# Reading a nanobody interface with a Streptomyces DUF732 protein

The target is a DUF732 domain-containing protein from Streptomyces. The site of interest is a mostly helical surface with adjoining loops, where hydrophobic side chains lie among charged and polar ones.

Target sequence: MNHTRTAIVIAAAGLLLAGCSSSTPPKVDGRPATAVNPSTSSPDQASDTARKSAAEDAVYVLQARKGDPGDFTNTDPSIITSQGHDICKMLDAGQTVENVVARTQQDFNDKATGALIGAAPALCPQHQAKIDAWTAALN

The binder is a nanobody (VHH) of 116 residues.

Starting design: QLQLVESGGGLVQAGGSMRLSCAASGSVEKYRMGWHRQAPGKQRELVAAIFARNTKYDDSVKGRFTISRDNTKNTVYLQMNSLKVEDTAVYYCARRDSLFDPGLYWGQGTQVTVSS

The predicted pose of the binder on its target:
């Protein structure tokens, strides 16, 4: 029913065994340990993923702004990155770059569309080759 | 449940001006907003779109129509100048929430009739 119920209870008894962390038995305090977490990632891994995502977002914003400074220099970065993530989702779902361009052109002018698509490899580098091929086919 | 309510349509002589408004029950700043029109016997077509600072216009209206918005009133405008008979249509306000999701939310439309 409720998580809090299980949490409450037993705090009292826990004091009993705290001492058994016994200042580290004189043994090998260098037990390395826990490097083998059988289960899920630590907060440090989640934090590193968040920093990597933030760095990718920052590169995307800079590249989109370089491609179309008139439309994007004073635009909230979160609006720019949301478009880039949507573009990457469409490509991940198997859409062609031509279809993604046509889709983006329904909302943006041609210069802004080119900037948003051209910067997408900052967020989805697995699609770099497709985007480069599309760019080359234009000329 | 987003609601989009257009107003400002009516009858106008060619060469005249008219301003359409679209009052939204939600944010117009965070989403792509647009005006579309449907003339008799034709398919609905984009007239103008605004998203962030980006605007897009159909070639047939460039220089004559201006899309704008007031974020504090959640309202989008279409200023139409130098109106032509071929601008006669029902004008619809539309919102798209993301590029990934293809759907548009539509208003009910407002009739614009340009007489010669």
């Amino acid at each position: 029913m409720n998580h809090t119920r299980t949490a409450i209870v037993i705090a009292a008894a826990g004091l009993l065994l705290a001492g058994c962390s016994s200042s580290t038995p004189p043994k090998v305090d260098g037990r390395p340990a826990t490097a083998v977490n059988p289960s899920t990632s630590s907060p440090d891994q989640a934090s590193d993923t968040a920093r990597k995502s933030a760095a990718e977002d920052a590169v995307y914003v800079l590249q989109a702004r370089k491609g179309d400074p008139g439309d994007f220099t004073n635009t909230d970065p979160s609006i720019i990155t949301s478009q880039g993530h949507d573009i990457c989702k469409m490509l991940d779902a198997g859409q062609t770059v031509e279809n993604v361009v046509a889709r983006t052109q329904q909302d943006f002018n041609d210069k802004a569309t080119g900037a948003l698509i051209g910067a997408a490899p900052a967020l989805c580098p697995q699609h770099q080759a497709k985007i480069d091929a599309w760019t080359a086919a234009l000329n | 449940q987003l609601q989009l309510v257009e107003s400002g349509g009516g009858l106008v002589q060619a060469g005249g001006s008219m301003r359409l408004s679209c009052a939204a029950s939600g944010s117009v700043e965070k989403y792509r907003m647009g005006w579309h029109r449907q003339a008799p016997g034709k398919q609905r077509e984009l007239v103008a779109a605004i998203f962030a600072r980006n605007t897009k216009y159909d070639d047939s209206v460039k220089g004559r129509f201006t899309i704008s918005r007031d974020n504090t009133k959640n309202t989008v405008y279409l200023q139409m100048n130098s109106l032509k008979v071929e601008d006669t249509a029902v004008y619809y306000c539309a919102r798209r929430d993301s590029l990934f999701d293809p759907g548009l939310y539509w208003g009910q439309g407002t009739q614009v009739t340009v007489s010669s």

Every structure here is model-generated, and every effect on binding is computed rather than measured. Residues are numbered sequentially along each chain, not by an antibody convention.

All three of the binder's complementarity-determining regions (CDRs) meet the site. CDR1 reaches target Gln106 and Asp107. CDR2 covers a patch that includes target Asp71, Ile79, Phe108 and Asn109, while CDR3 lies against the helical stretches around target Asp86 and Arg103. Each candidate carries one mutation and is compared with the reference, meaning the best design so far.

## The nonpolar contacts of CDR3 and CDR2

L99Y changes a CDR3 leucine that rests against target Gln83, Asp86, Thr104 and Asp107, with its backbone hydrogen-bonded to Asp86 and Arg103. Checked in silico, it looks like a large downgrade, and the starting design remains the reference. The candidate has no reliable bound pose, so there are no new contacts to read. Tyrosine's rigid ring may be the wrong shape for the space leucine fills.

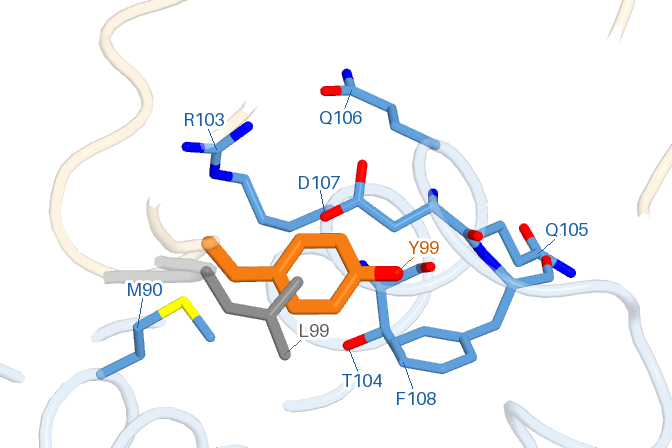
L99Y near target Met90 and Arg103 through Phe108, with the old side chain in gray, the new one in orange and target residues in blue. In every panel, a dashed line is a polar contact in that particular model; the text follows the consensus of the predictions, so the two can differ.

F51L replaces a CDR2 phenylalanine that touches target Ile79, Gln83 and Phe108. Under this mutation, interaction with the target is predicted to be favored, and the candidate becomes the reference. Binder Leu51 keeps the contacts with Ile79 and Phe108 but lets go of Gln83, while binder Leu99 gains packing against target Arg103. A smaller hydrophobic side chain may let the loops settle more comfortably.

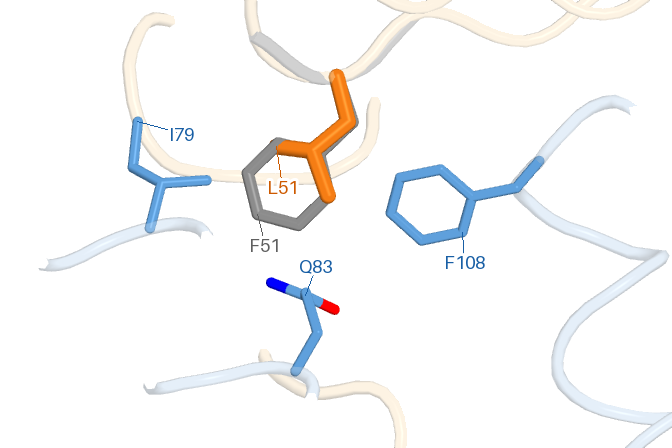
F51L beside target Ile79, Gln83 and Phe108.

## Along the CDR3 loop

P102E alters a CDR3 proline that only grazes target Arg103. The thing to know about this mutation is that it greatly weakens the predicted interaction, so it is dropped. The binder shifts: the backbones of its Glu102 and Leu104 hydrogen-bond to target Arg31, its Asp97 backbone bonds to target Ser82, and its Leu4 meets target Ala33. Meanwhile binder Ala52, Arg53 and Thr55 lose their contacts with target Ile79, Asn74 and Asn109, respectively. Proline restricts the backbone, so it may hold CDR3 in a shape that lets CDR2 engage too.

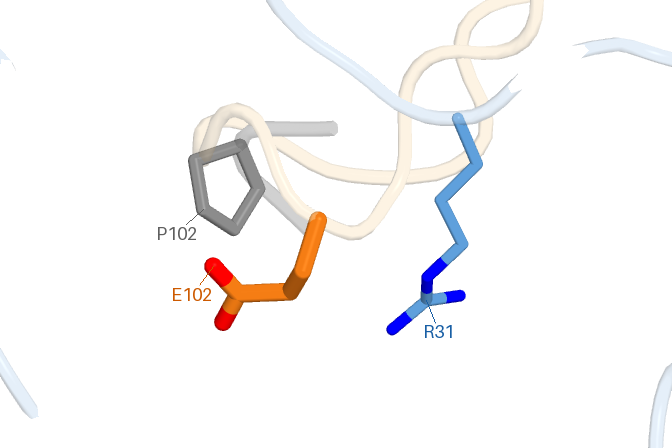
P102E with target Arg31.

L99V returns to the CDR3 leucine, which in the current reference lies against target Asp86, Ile87, Met90, Arg103 and Thr104 and retains its backbone hydrogen bonds. In this model, the mutation appears to leave the binder far worse at binding, and leucine stays. No trustworthy pose emerges. Valine is hydrophobic too, but it is shorter and branches next to the backbone, so it may fill the space poorly or distort the loop.

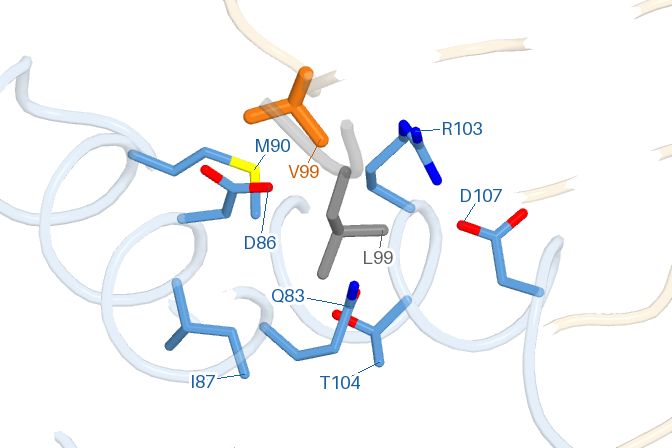
L99V among target Gln83, Asp86, Ile87, Met90, Arg103, Thr104 and Asp107.

Y105N changes a CDR3 tyrosine that has no lasting contact with the target. Judged against the reference, the candidate's predicted hold is neither clearly firmer nor looser, and it is not adopted. Binder Asn105 makes no consistent contact either, which probably explains why the ring is not missed.

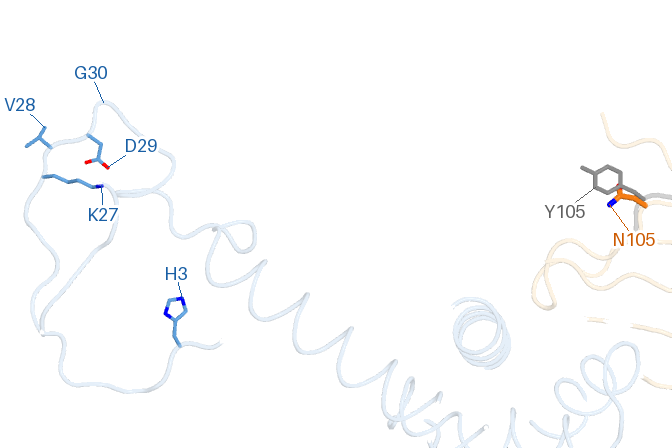
Y105N with target His3 and Lys27 through Gly30.

R96Q removes the charge of a CDR3 arginine that packs against target Asp107 and forms a salt bridge with it. This arginine also hydrogen-bonds to target Gln106 and sits near the like charge of target Arg103. The computed outcome is a greatly destabilized complex, so the reference stands. The candidate cannot be placed with confidence. Losing the salt bridge plausibly costs more than relieving the repulsion gains.

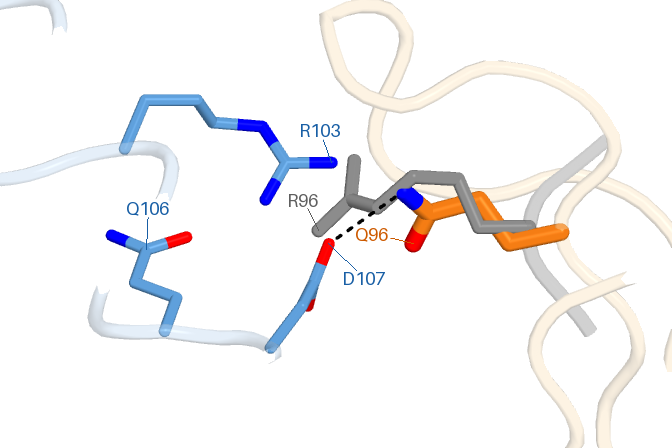
R96Q beside target Arg103, Gln106 and Asp107.

L99F puts an aromatic ring in place of the binder leucine nestled among target Asp86, Ile87, Met90, Arg103 and Thr104. The in silico check suggests a steep downgrade, and the mutation is discarded. As with tyrosine and valine, no dependable pose is found. Phenylalanine lacks tyrosine's hydroxyl, so that group alone is unlikely to explain L99Y. The position seems to need leucine's particular size and shape.

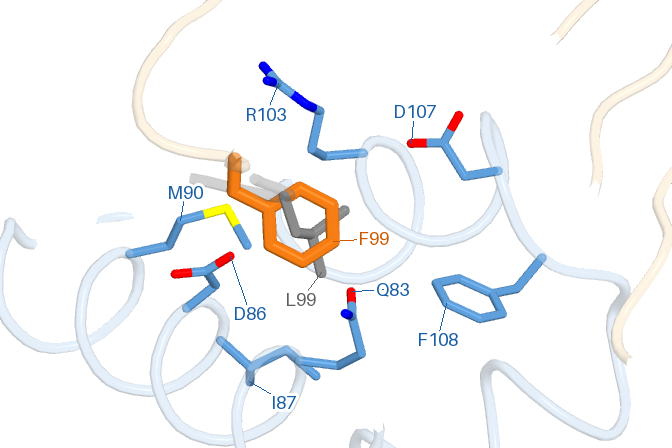
L99F among target Gln83, Asp86, Ile87, Met90, Arg103, Asp107 and Phe108.

F100P replaces the neighboring CDR3 phenylalanine, which leans on target Asp86, Lys89 and Met90. With this mutation, interaction is expected to be strongly disfavored, and the reference is unchanged. The bound arrangement is too uncertain to interpret. Proline offers much less side chain and has no backbone NH, so it may both forfeit packing and bend the loop beside binder Leu99.

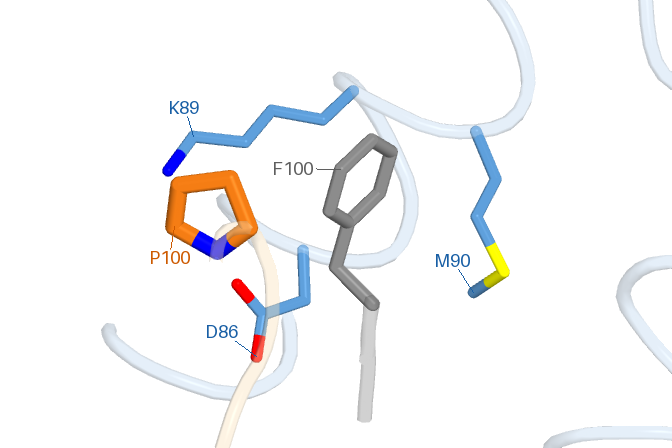
F100P near target Asp86, Lys89 and Met90.

## The basic side chains facing target Gln105 to Phe108

K56Y changes a CDR2 lysine that hydrogen-bonds to the backbone of target Gln105 and lies along Gln105, Gln106 and Phe108. What matters about this mutation is that it sharply weakens the modeled interaction, so lysine is kept. The model finds no convincing pose. A flexible chain ending in an amine can follow a surface and reach a backbone carbonyl, and a stiff ring probably cannot do the same here.

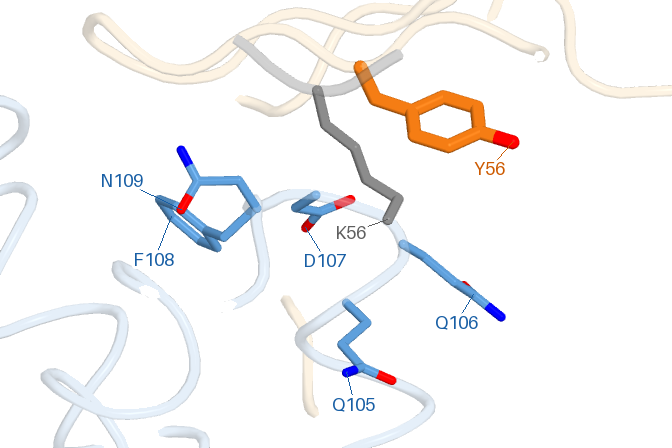
K56Y alongside target Gln105 through Asn109.

R96E reverses the charge of the CDR3 arginine that pairs with target Asp107 and bonds to Gln106. In the model, it appears to make the nanobody a far poorer binder, and it is set aside. Again there is no credible pose. Although glutamate could in principle pair with target Arg103, this result and R96Q together suggest that Asp107 is the more important partner.

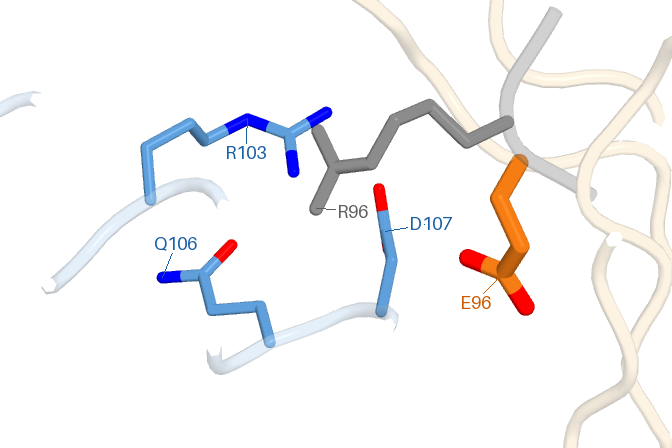
R96E beside target Arg103, Gln106 and Asp107.

## The C-terminal side of CDR3

Y105E places an acid at the binder tyrosine that lacks a steady partner on the target. Set against the reference, its computed grip is about the same, and it is not carried forward. Binder Glu105 finds no regular partner either, so the added charge seems to have little to act on.

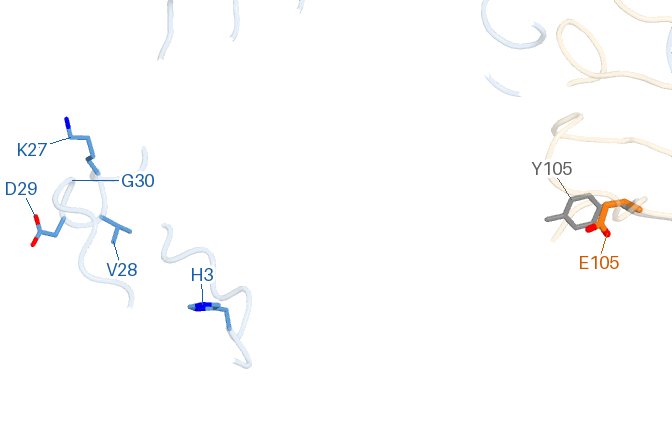
Y105E with target His3 and Lys27 through Gly30.

Y105T exchanges the same unengaged tyrosine for a small, branched polar residue. The predicted outcome is an essentially unchanged complex, and tyrosine remains. Binder Thr105 also forms no persistent contact. With asparagine, glutamate and threonine all tolerated, this side chain probably contributes little to the interface.

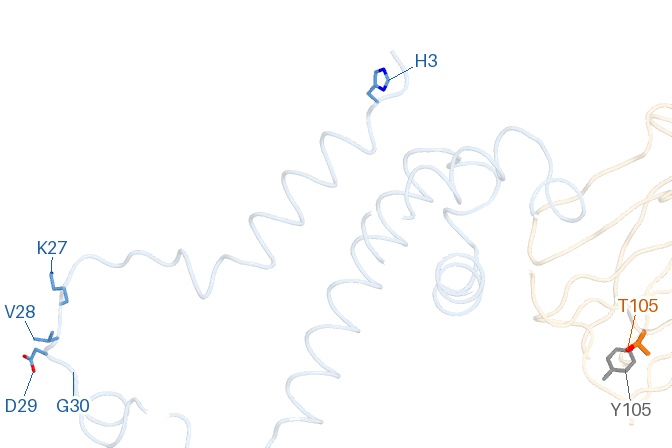
Y105T with target His3 and Lys27 through Gly30.

L104V shortens the adjacent CDR3 leucine, which likewise has no stable target contact. Checked by computation, it looks like a downgrade, so the reference holds. Binder Val104 does not engage the target either, but packing against target Arg103 passes from binder Leu99 to binder Arg96. Contacts at the mutated position do not explain the loss, which may come indirectly from a change in loop shape.

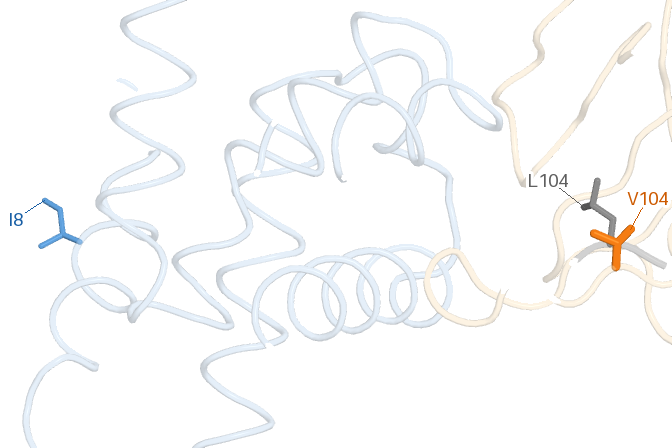
L104V with target Ile8.

## The CDR2 turn

N54S changes a CDR2 asparagine that hydrogen-bonds to target Asp71 and touches both Asp71 and Phe108. Under this mutation, the modeled interaction is favored, and the candidate, carrying F51L and N54S, becomes the reference. Binder Ser54 preserves those contacts and adds a hydrogen bond to target Asn109, a partner the asparagine had in the starting design. The compact hydroxyl may fit better between the target's acid and amide.

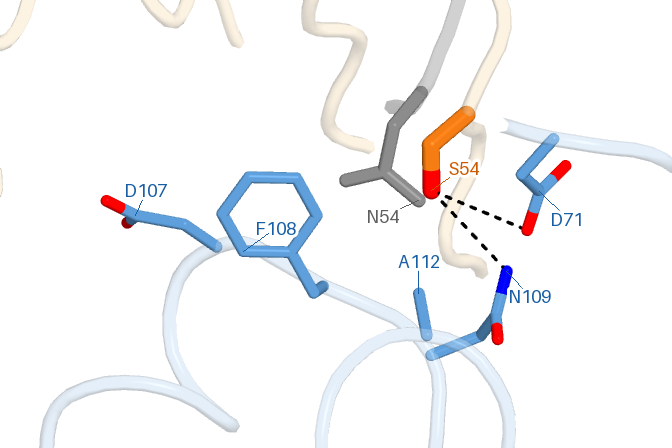
N54S among target Asp71, Asp107, Phe108, Asn109 and Ala112.

R53G strips the side chain from a CDR2 arginine resting on target Asn74. The point to note is that it leaves the predicted interaction about where it was, so arginine stays. The backbone of binder Gly53 hydrogen-bonds to target Thr75 and to the backbone of target Asp71. Binder Ala52 gains contact with target Phe72, and binder Ser54 bonds to the backbone of target Asn109, but binder Lys30 and Ala52 both leave target Ile79. The gains and losses may roughly cancel.

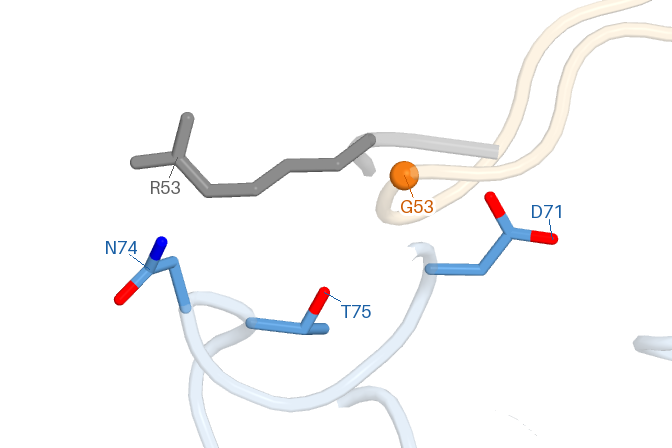
R53G near target Asp71, Asn74 and Thr75.

## CDR1 and CDR3 against the helices

R32L replaces a CDR1 arginine that lies against target Asp107, forms a salt bridge with it and hydrogen-bonds to the backbone of Gln106. In this model, the mutation appears to leave the binder much worse at binding, and it is rejected. Binder Leu32 still touches Asp107 but cannot make the polar bonds. Binder Arg96 also loses its bond to target Gln106, and binder Leu99 its contact with target Ile87. Added packing, by binder Leu51 on target Ile79 and Gln83 and by binder Lys56 on target Asp107, apparently cannot make up for these losses.

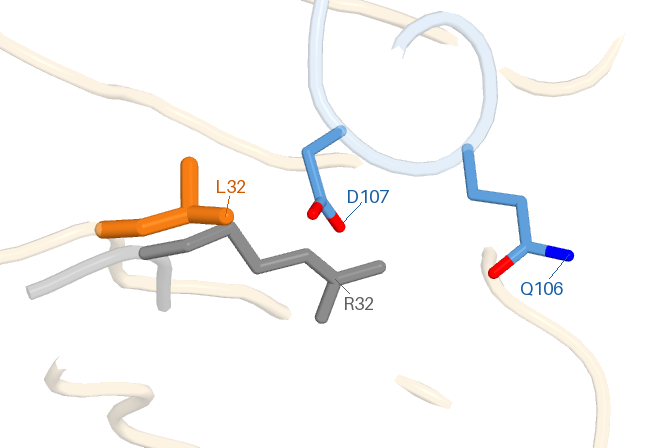
R32L beside target Gln106 and Asp107.

F100L puts an aliphatic side chain in place of the CDR3 ring that contacts target Asp86, Lys89 and Met90. Judged against the reference, its predicted hold is firmer, and the mutation is kept. Binder Leu100 still meets Asp86 and Lys89 but no longer Met90, and binder Leu99 loses contact with target Thr104. These contacts do not explain the gain, though leucine may sit against the helix with less strain.

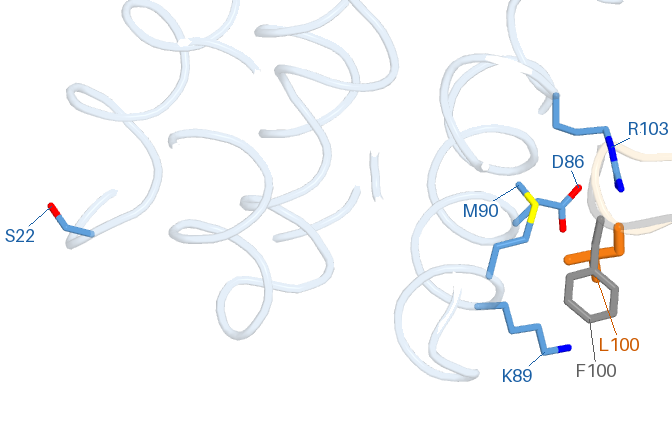
F100L with target Ser22, Asp86, Lys89, Met90 and Arg103.

## The interface as a whole

The best design combines F51L, N54S and F100L. It is predicted to bind far better than the starting design, and its interface is modeled with confidence.

Final design: QLQLVESGGGLVQAGGSMRLSCAASGSVEKYRMGWHRQAPGKQRELVAAILARSTKYDDSVKGRFTISRDNTKNTVYLQMNSLKVEDTAVYYCARRDSLLDPGLYWGQGTQVTVSS

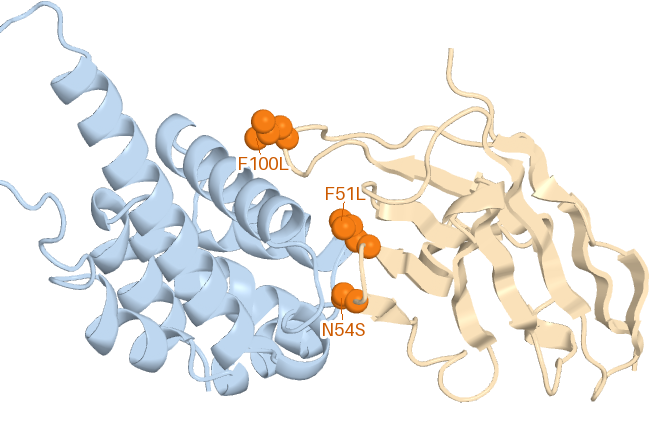
The whole final complex, with the target in pale blue, the binder in pale orange and the side chains changed by F51L, N54S and F100L as orange spheres.

The predictions favor a binder that meets target Asp107 with positive charge, supplied by binder Arg32 and Arg96, both of which also hydrogen-bond to target Gln106. Nearby, they favor a flexible Lys56 on the binder to reach the backbone of target Gln105. In CDR3, they call for leucine at position 99, seated against target Ile87 and Met90 with its backbone bonded to target Asp86 and Arg103.

Around this core, somewhat smaller side chains of similar character are preferred: leucine over phenylalanine at binder positions 51 and 100, and serine over asparagine at 54, between target Asp71 and Asn109. Binder position 105 tolerates varied polar residues and position 53 tolerates glycine, with no predicted gain at either.

The models advise against removing the binder's charge at 32 or 96, putting tyrosine at 56, or giving 99 an aromatic ring or a shorter branch. They also disfavor mutations likely to reshape CDR3, namely F100P, P102E and L104V, even where the original residue has little or no contact with the target.